A binder for this site on a Ruminococcus helix-turn-helix type 11 domain-containing protein faces mixed chemistry. Nonpolar side chains lie among polar groups and loop backbone, and covering the former risks stripping water from the latter without supplying new hydrogen bonds.

Target sequence: MIDILQYLPTGGMENAISQSALAALLRVDKRTVRALVYRARCKGAVICSTPDAVNCGYYLPECPEDAVPYVRFQQARIRSARLALRSAELYTGGEEA

Starting design, a 94-residue minibinder: SPEVERLAAQVHDILDELRRDDRELANIIRFILQLIVDPASSERDLERRIAEARRKYERVSREDRPEYREAAEFIRDAIRYLERELEERRRRSQ

Nothing here is measured; every structure and outcome is a computed prediction. Each candidate adds mutations to the template, the best design so far.

## Candidate 1

Problem: Which way does predicted affinity move on mutating the binder's arginine 23 to lysine and aspartate 38 to arginine?

Solution: Sharply downward. In the template, Arg23 on helix 2 forms a salt bridge with target Glu62, while loop residue Asp38 hydrogen-bonds to target Ser18 and Asn55. The candidate cannot be placed reliably. Charge reversal is the harsher change, but neither mutation is isolated.

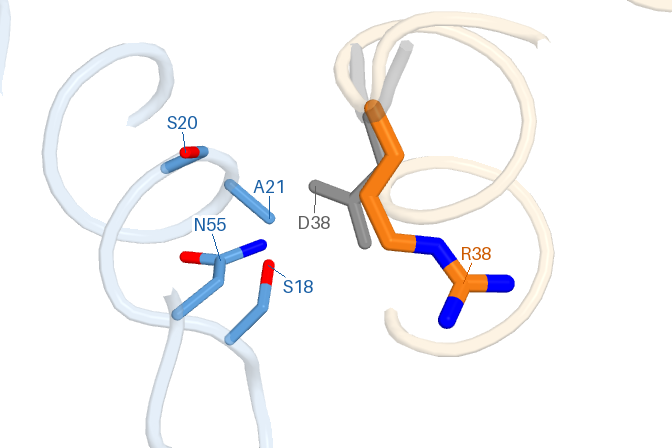
Aspartate 38 to arginine, overlaid on the template's pose, with the old side chain gray, the new orange, and target Ser18 and Asn55 blue. In every panel, a dashed line is a polar contact in that particular model; a bond that most other predictions lack is treated as absent in the text.

## Candidate 2

Problem: Plainly, do arginine 20 to glutamine and glutamine 34 to glutamate help or harm predicted binding?

Solution: They harm it greatly, leaving no dependable bound arrangement. The template's loop residue Arg20 hydrogen-bonds to target Leu5's backbone. Its Gln34, on helix 2, contacts target Ile17, Ser18 and Ala21 and hydrogen-bonds to that serine. Glutamate's charge and missing amide donor may contribute.

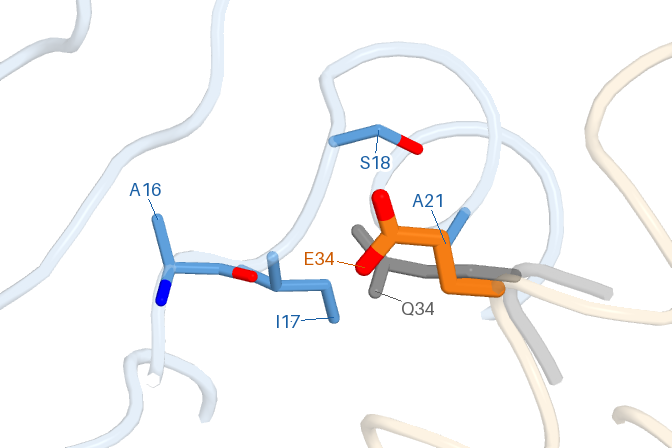
Glutamine 34 to glutamate, beside target Ile17, Ser18 and Ala21.

## Candidate 3

Problem: Does alanine 8 to isoleucine reduce predicted affinity?

Solution: Yes, it does. The binder's Ala8, on helix 1, rests against target Ala24, whereas isoleucine only grazes target Ala24 and Arg27. Binder His12 swaps target Tyr7 for Leu25, and binder Gln34 loses target Ile17, suggesting that the bulk shifts the fit.

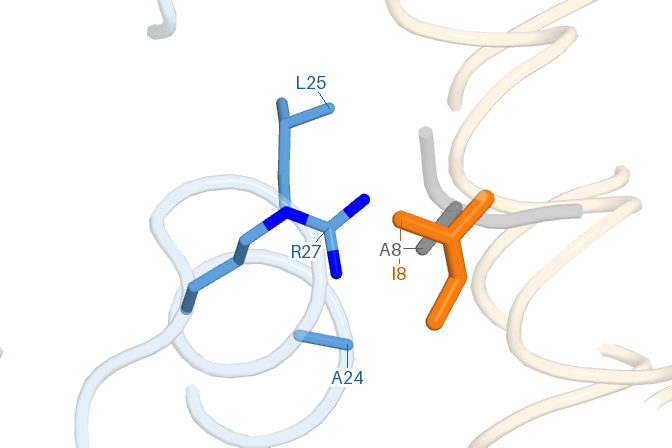
Alanine 8 to isoleucine, near target Ala24, Leu25 and Arg27.

## Candidate 4

Problem: Does glutamine 34 to glycine make a better predicted binder?

Solution: No, a far worse one, with no trustworthy placement. Glycine removes the side chain that bonds to target Ser18 and covers target Ile17 and Ala21. Its flexibility may also weaken helix 2.

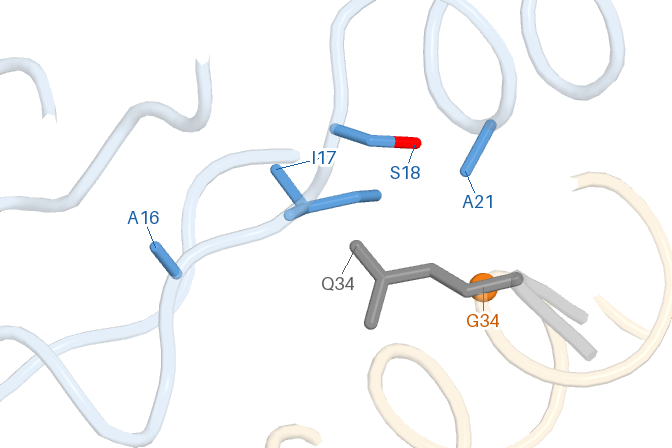
Glutamine 34 to glycine, beside target Ile17, Ser18 and Ala21.

## Candidate 5

Problem: Where does modelled affinity go with arginine 23 to leucine and arginine 30 to tyrosine?

Solution: Steeply downward, and the complex becomes uncertain. Leucine cannot form the salt bridge to target Glu62. The template's Arg30, on helix 2, hydrogen-bonds to target Tyr7's backbone and lies against target Pro9 and Ile17. Either replacement could be responsible.

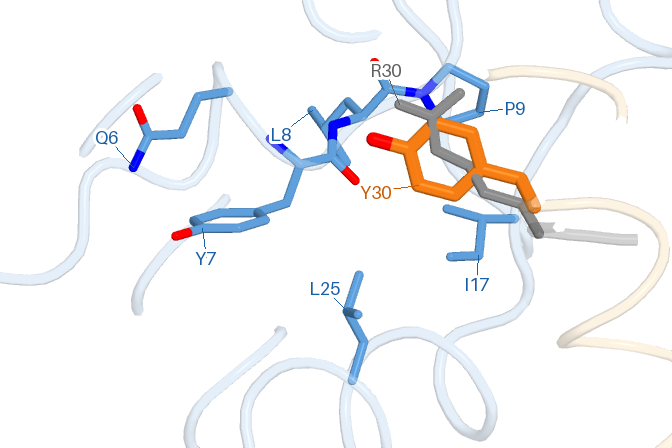
Arginine 30 to tyrosine, among target Tyr7, Pro9 and Ile17.

## Candidate 6

Problem: Do valine 4 to leucine and leucine 35 to glycine help or harm computed binding?

Solution: They harm it. Neither position steadily touches the target, before or after, though binder Gln34 loses its packing with target Ile17. Glycine next door may loosen helix 2, but the contacts do not settle the cause.

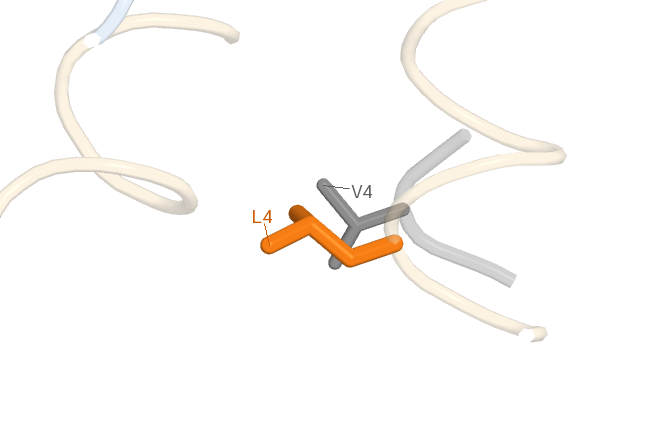
Valine 4 to leucine, with no target residue close enough to draw.

## Candidate 7

Problem: Does aspartate 38 to leucine lower expected affinity?

Solution: Yes, severely, and no convincing bound position emerges. Leucine's side chain cannot replace aspartate's hydrogen bonds to target Ser18 and Asn55. This spot seems to suit a small hydrogen-bond acceptor, which also fits the earlier arginine result.

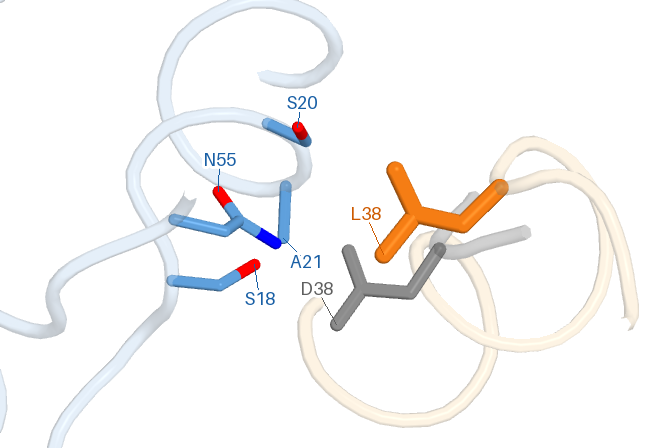
Aspartate 38 to leucine, overlaid on the template's pose near target Ser18 and Asn55.

## Candidate 8

Problem: Do valine 11 to alanine and arginine 20 to lysine improve predicted binding?

Solution: No, it is about the same, and the template stays. On helix 1, alanine merely brushes target Leu25, which valine packs against. Lysine drops the bond to target Leu5's backbone. Neither original contact appears essential.

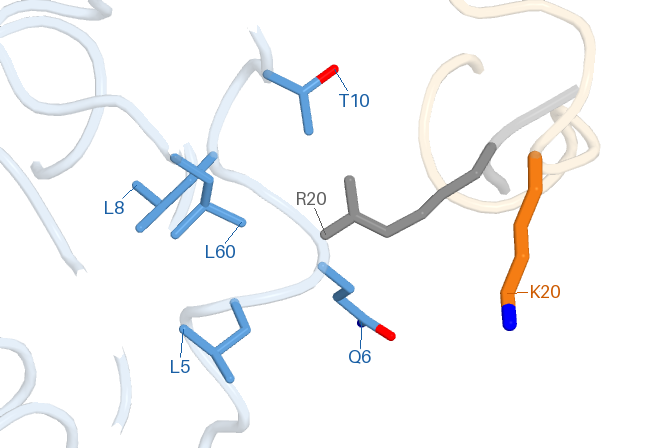
Arginine 20 to lysine, near target Leu5, Gln6 and Leu8.

## Candidate 9

Problem: Which way does predicted affinity move with arginine 30 to phenylalanine?

Solution: Upward, and this becomes the template. Phenylalanine gives up a backbone hydrogen bond but nestles against target Tyr7, Leu8, Pro9 and Ile17, a largely nonpolar patch that plausibly prefers a ring to a charge. Binder Asn27 gains contacts with target Pro9 and Thr10, while binder Ala8 and Gln34 lose some packing. Candidate 5's decline may therefore reflect tyrosine's hydroxyl or the accompanying loss of binder Arg23.

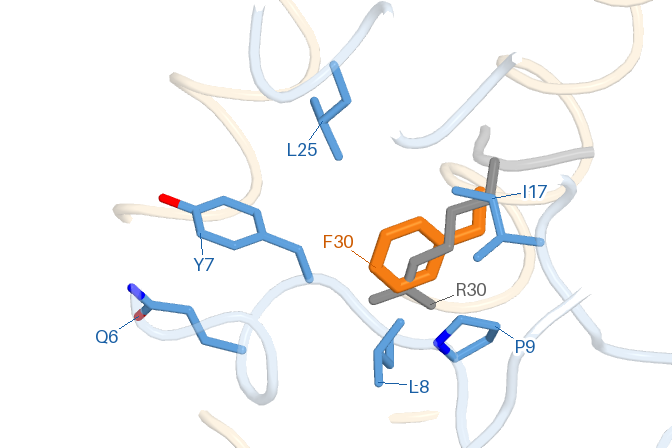
Arginine 30 to phenylalanine, among target Tyr7, Leu8, Pro9 and Ile17.

## Candidate 10

Problem: Put plainly, does asparagine 27 to leucine help or harm modelled binding?

Solution: It harms it. On helix 2, leucine meets target Pro9 and Asn15 but forfeits asparagine's hydrogen bond to target Thr10's backbone. That loss apparently outweighs gains elsewhere, including a bond from binder Arg23 to the same threonine.

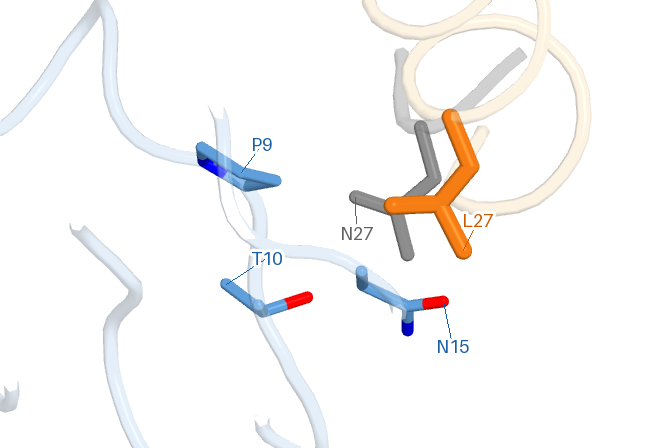
Asparagine 27 to leucine, beside target Pro9, Thr10 and Asn15.

## Candidate 11

Problem: Do phenylalanine 31 to serine and leucine 35 to phenylalanine make a better predicted binder?

Solution: Yes, and both enter the template. Neither helix 2 position holds a steady target contact, before or after. Elsewhere, binder His12 and Gln34 gain packing with target Leu25 and Ile17 respectively, and binder Asp16 gains a hydrogen bond to target Tyr7. The benefit looks indirect and cannot be assigned to either mutation.

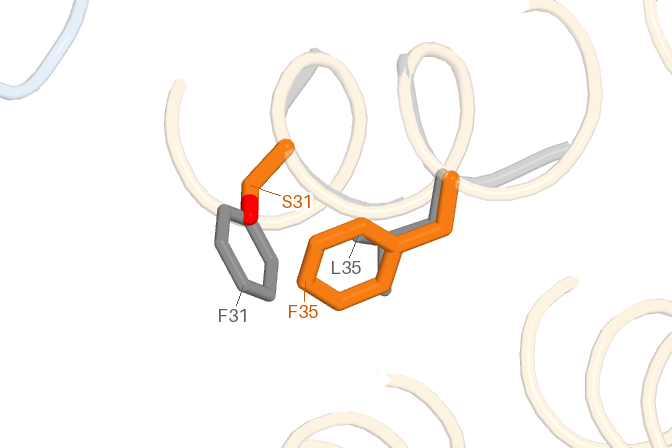
Phenylalanine 31 to serine and leucine 35 to phenylalanine, with no target residue in drawing range.

## Candidate 12

Problem: In which direction do alanine 8 to leucine and glutamine 34 to leucine move computed affinity?

Solution: Far downward. Binder Leu8 reaches target Ala24, and binder Leu34 meets target Ile17 and Ser18, but glutamine's bonds to the backbone of target Ala16 and Ser18 vanish. Binder His12 and Leu15 lose target Leu25, and binder Val37 loses target Ser20. A new salt bridge from binder Glu5 to target Arg27 apparently cannot compensate. Both mutations may contribute.

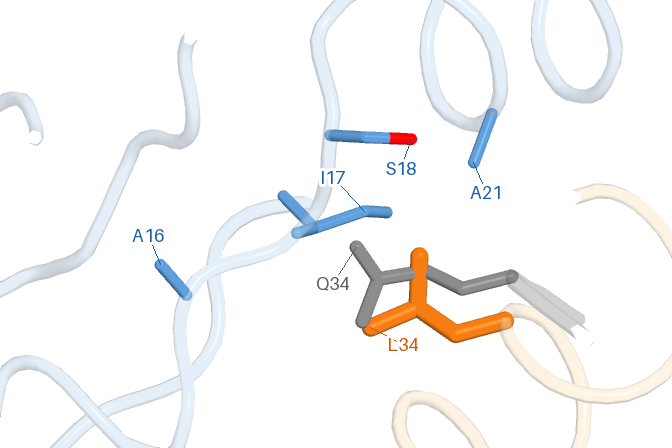
Glutamine 34 to leucine, beside target Ala16, Ile17 and Ser18.

## Candidate 13

Problem: Do arginine 23 to tyrosine and glutamine 34 to leucine help or harm expected binding?

Solution: They harm it badly, leaving the binder's placement unresolved. Tyrosine lacks the charge to pair with target Glu62, and leucine lacks the amide that bonds to the target's backbone. Their separate costs are unknown.

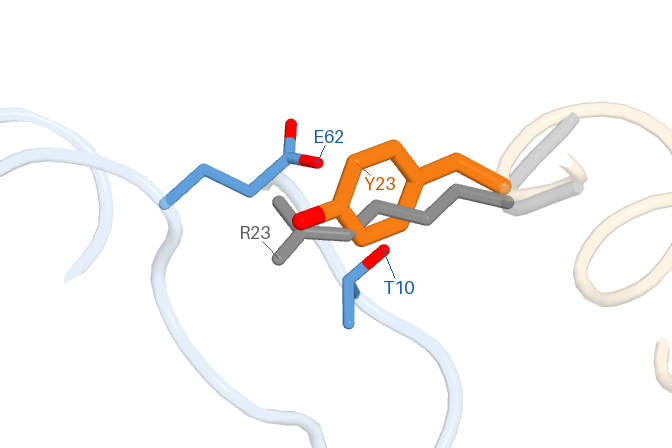
Arginine 23 to tyrosine, overlaid on the template's pose near target Thr10 and Glu62.

## Candidate 14

Problem: Does isoleucine 29 to leucine reduce predicted affinity?

Solution: No, it stays roughly level, and the template is kept. Neither side chain at this helix 2 position steadily engages the target. Binder Phe30 gains contact with target Leu25, without evident benefit.

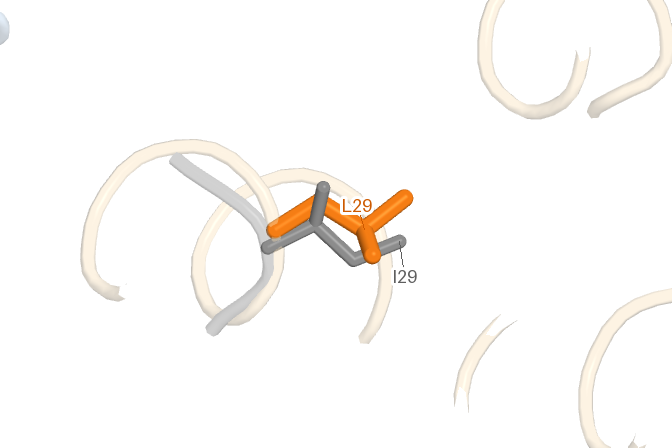
Isoleucine 29 to leucine, with no target residue near enough to show.

## Candidate 15

Problem: Does aspartate 16 to glutamate make a better modelled binder?

Solution: No, it is much the same and is not adopted. Aspartate, on helix 1, hydrogen-bonds to target Tyr7, which the longer glutamate only skims. Binder His12 also loses target Leu25, at little apparent cost.

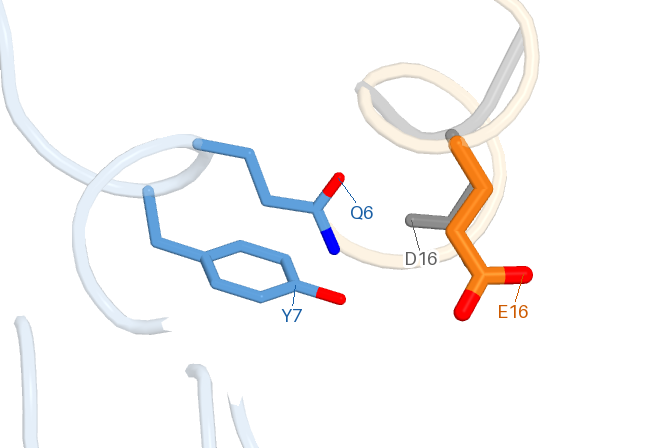
Aspartate 16 to glutamate, near target Gln6 and Tyr7.

## Candidate 16

Problem: Where does predicted affinity move with aspartate 16 to alanine?

Solution: Essentially nowhere, so the template stands. Alanine loses the bond to target Tyr7 and makes no lasting contact. As with glutamate, this suggests the bond adds little, perhaps because water substitutes readily.

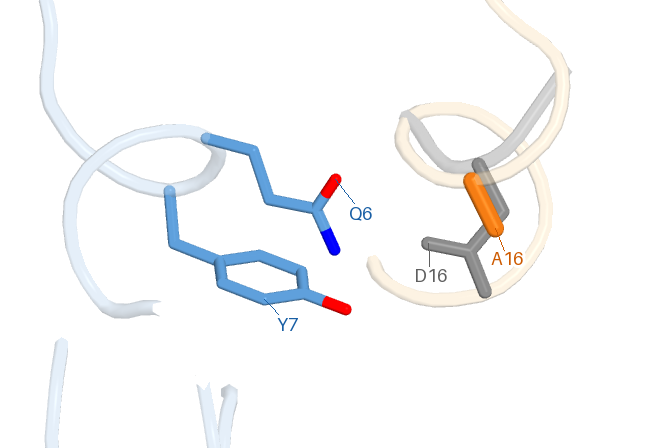
Aspartate 16 to alanine, near target Gln6 and Tyr7.

## What the target wants

The best design is candidate 11, carrying arginine 30 to phenylalanine, phenylalanine 31 to serine and leucine 35 to phenylalanine. It is predicted to bind far better than the start, with a confidently modelled interface.

Final sequence: SPEVERLAAQVHDILDELRRDDRELANIIFSILQFIVDPASSERDLERRIAEARRKYERVSREDRPEYREAAEFIRDAIRYLERELEERRRRSQ

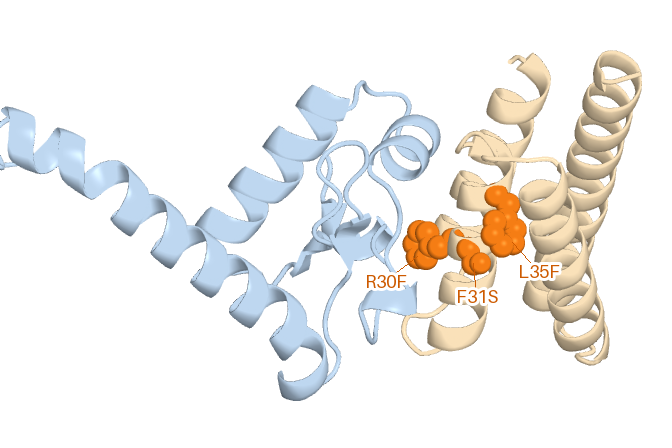
The final complex, with the target pale blue, the binder pale orange and the mutated side chains as orange spheres.

The predictions favor nonpolar packing bordered by specific polar contacts. Binder Phe30 covers the target's Tyr7, Leu8, Pro9 and Ile17. Binder Val11, His12, Leu15, Leu33 and Val37 line the target helix bearing Ala21, Ala24 and Leu25, although of these only position 11 is varied.

Three polar binder residues appear worth keeping: Asn27 for target Thr10's backbone, Gln34 for the backbone of target Ala16 and Ser18, and Asp38 for target Ser18 and Asn55. Binder Arg23 opposite target Glu62 also looks favored, though it is never changed alone. Away from the interface, the binder's Ser31 and Phe35 are favored as a pair, while its positions 11, 16, 20 and 29 tolerate the substitutions tried.

The predictions argue against bulk at binder position 8, probably against glycine in helix 2, and against trading the hydrogen-bonding side chains at 27, 34 and 38 for nonpolar ones.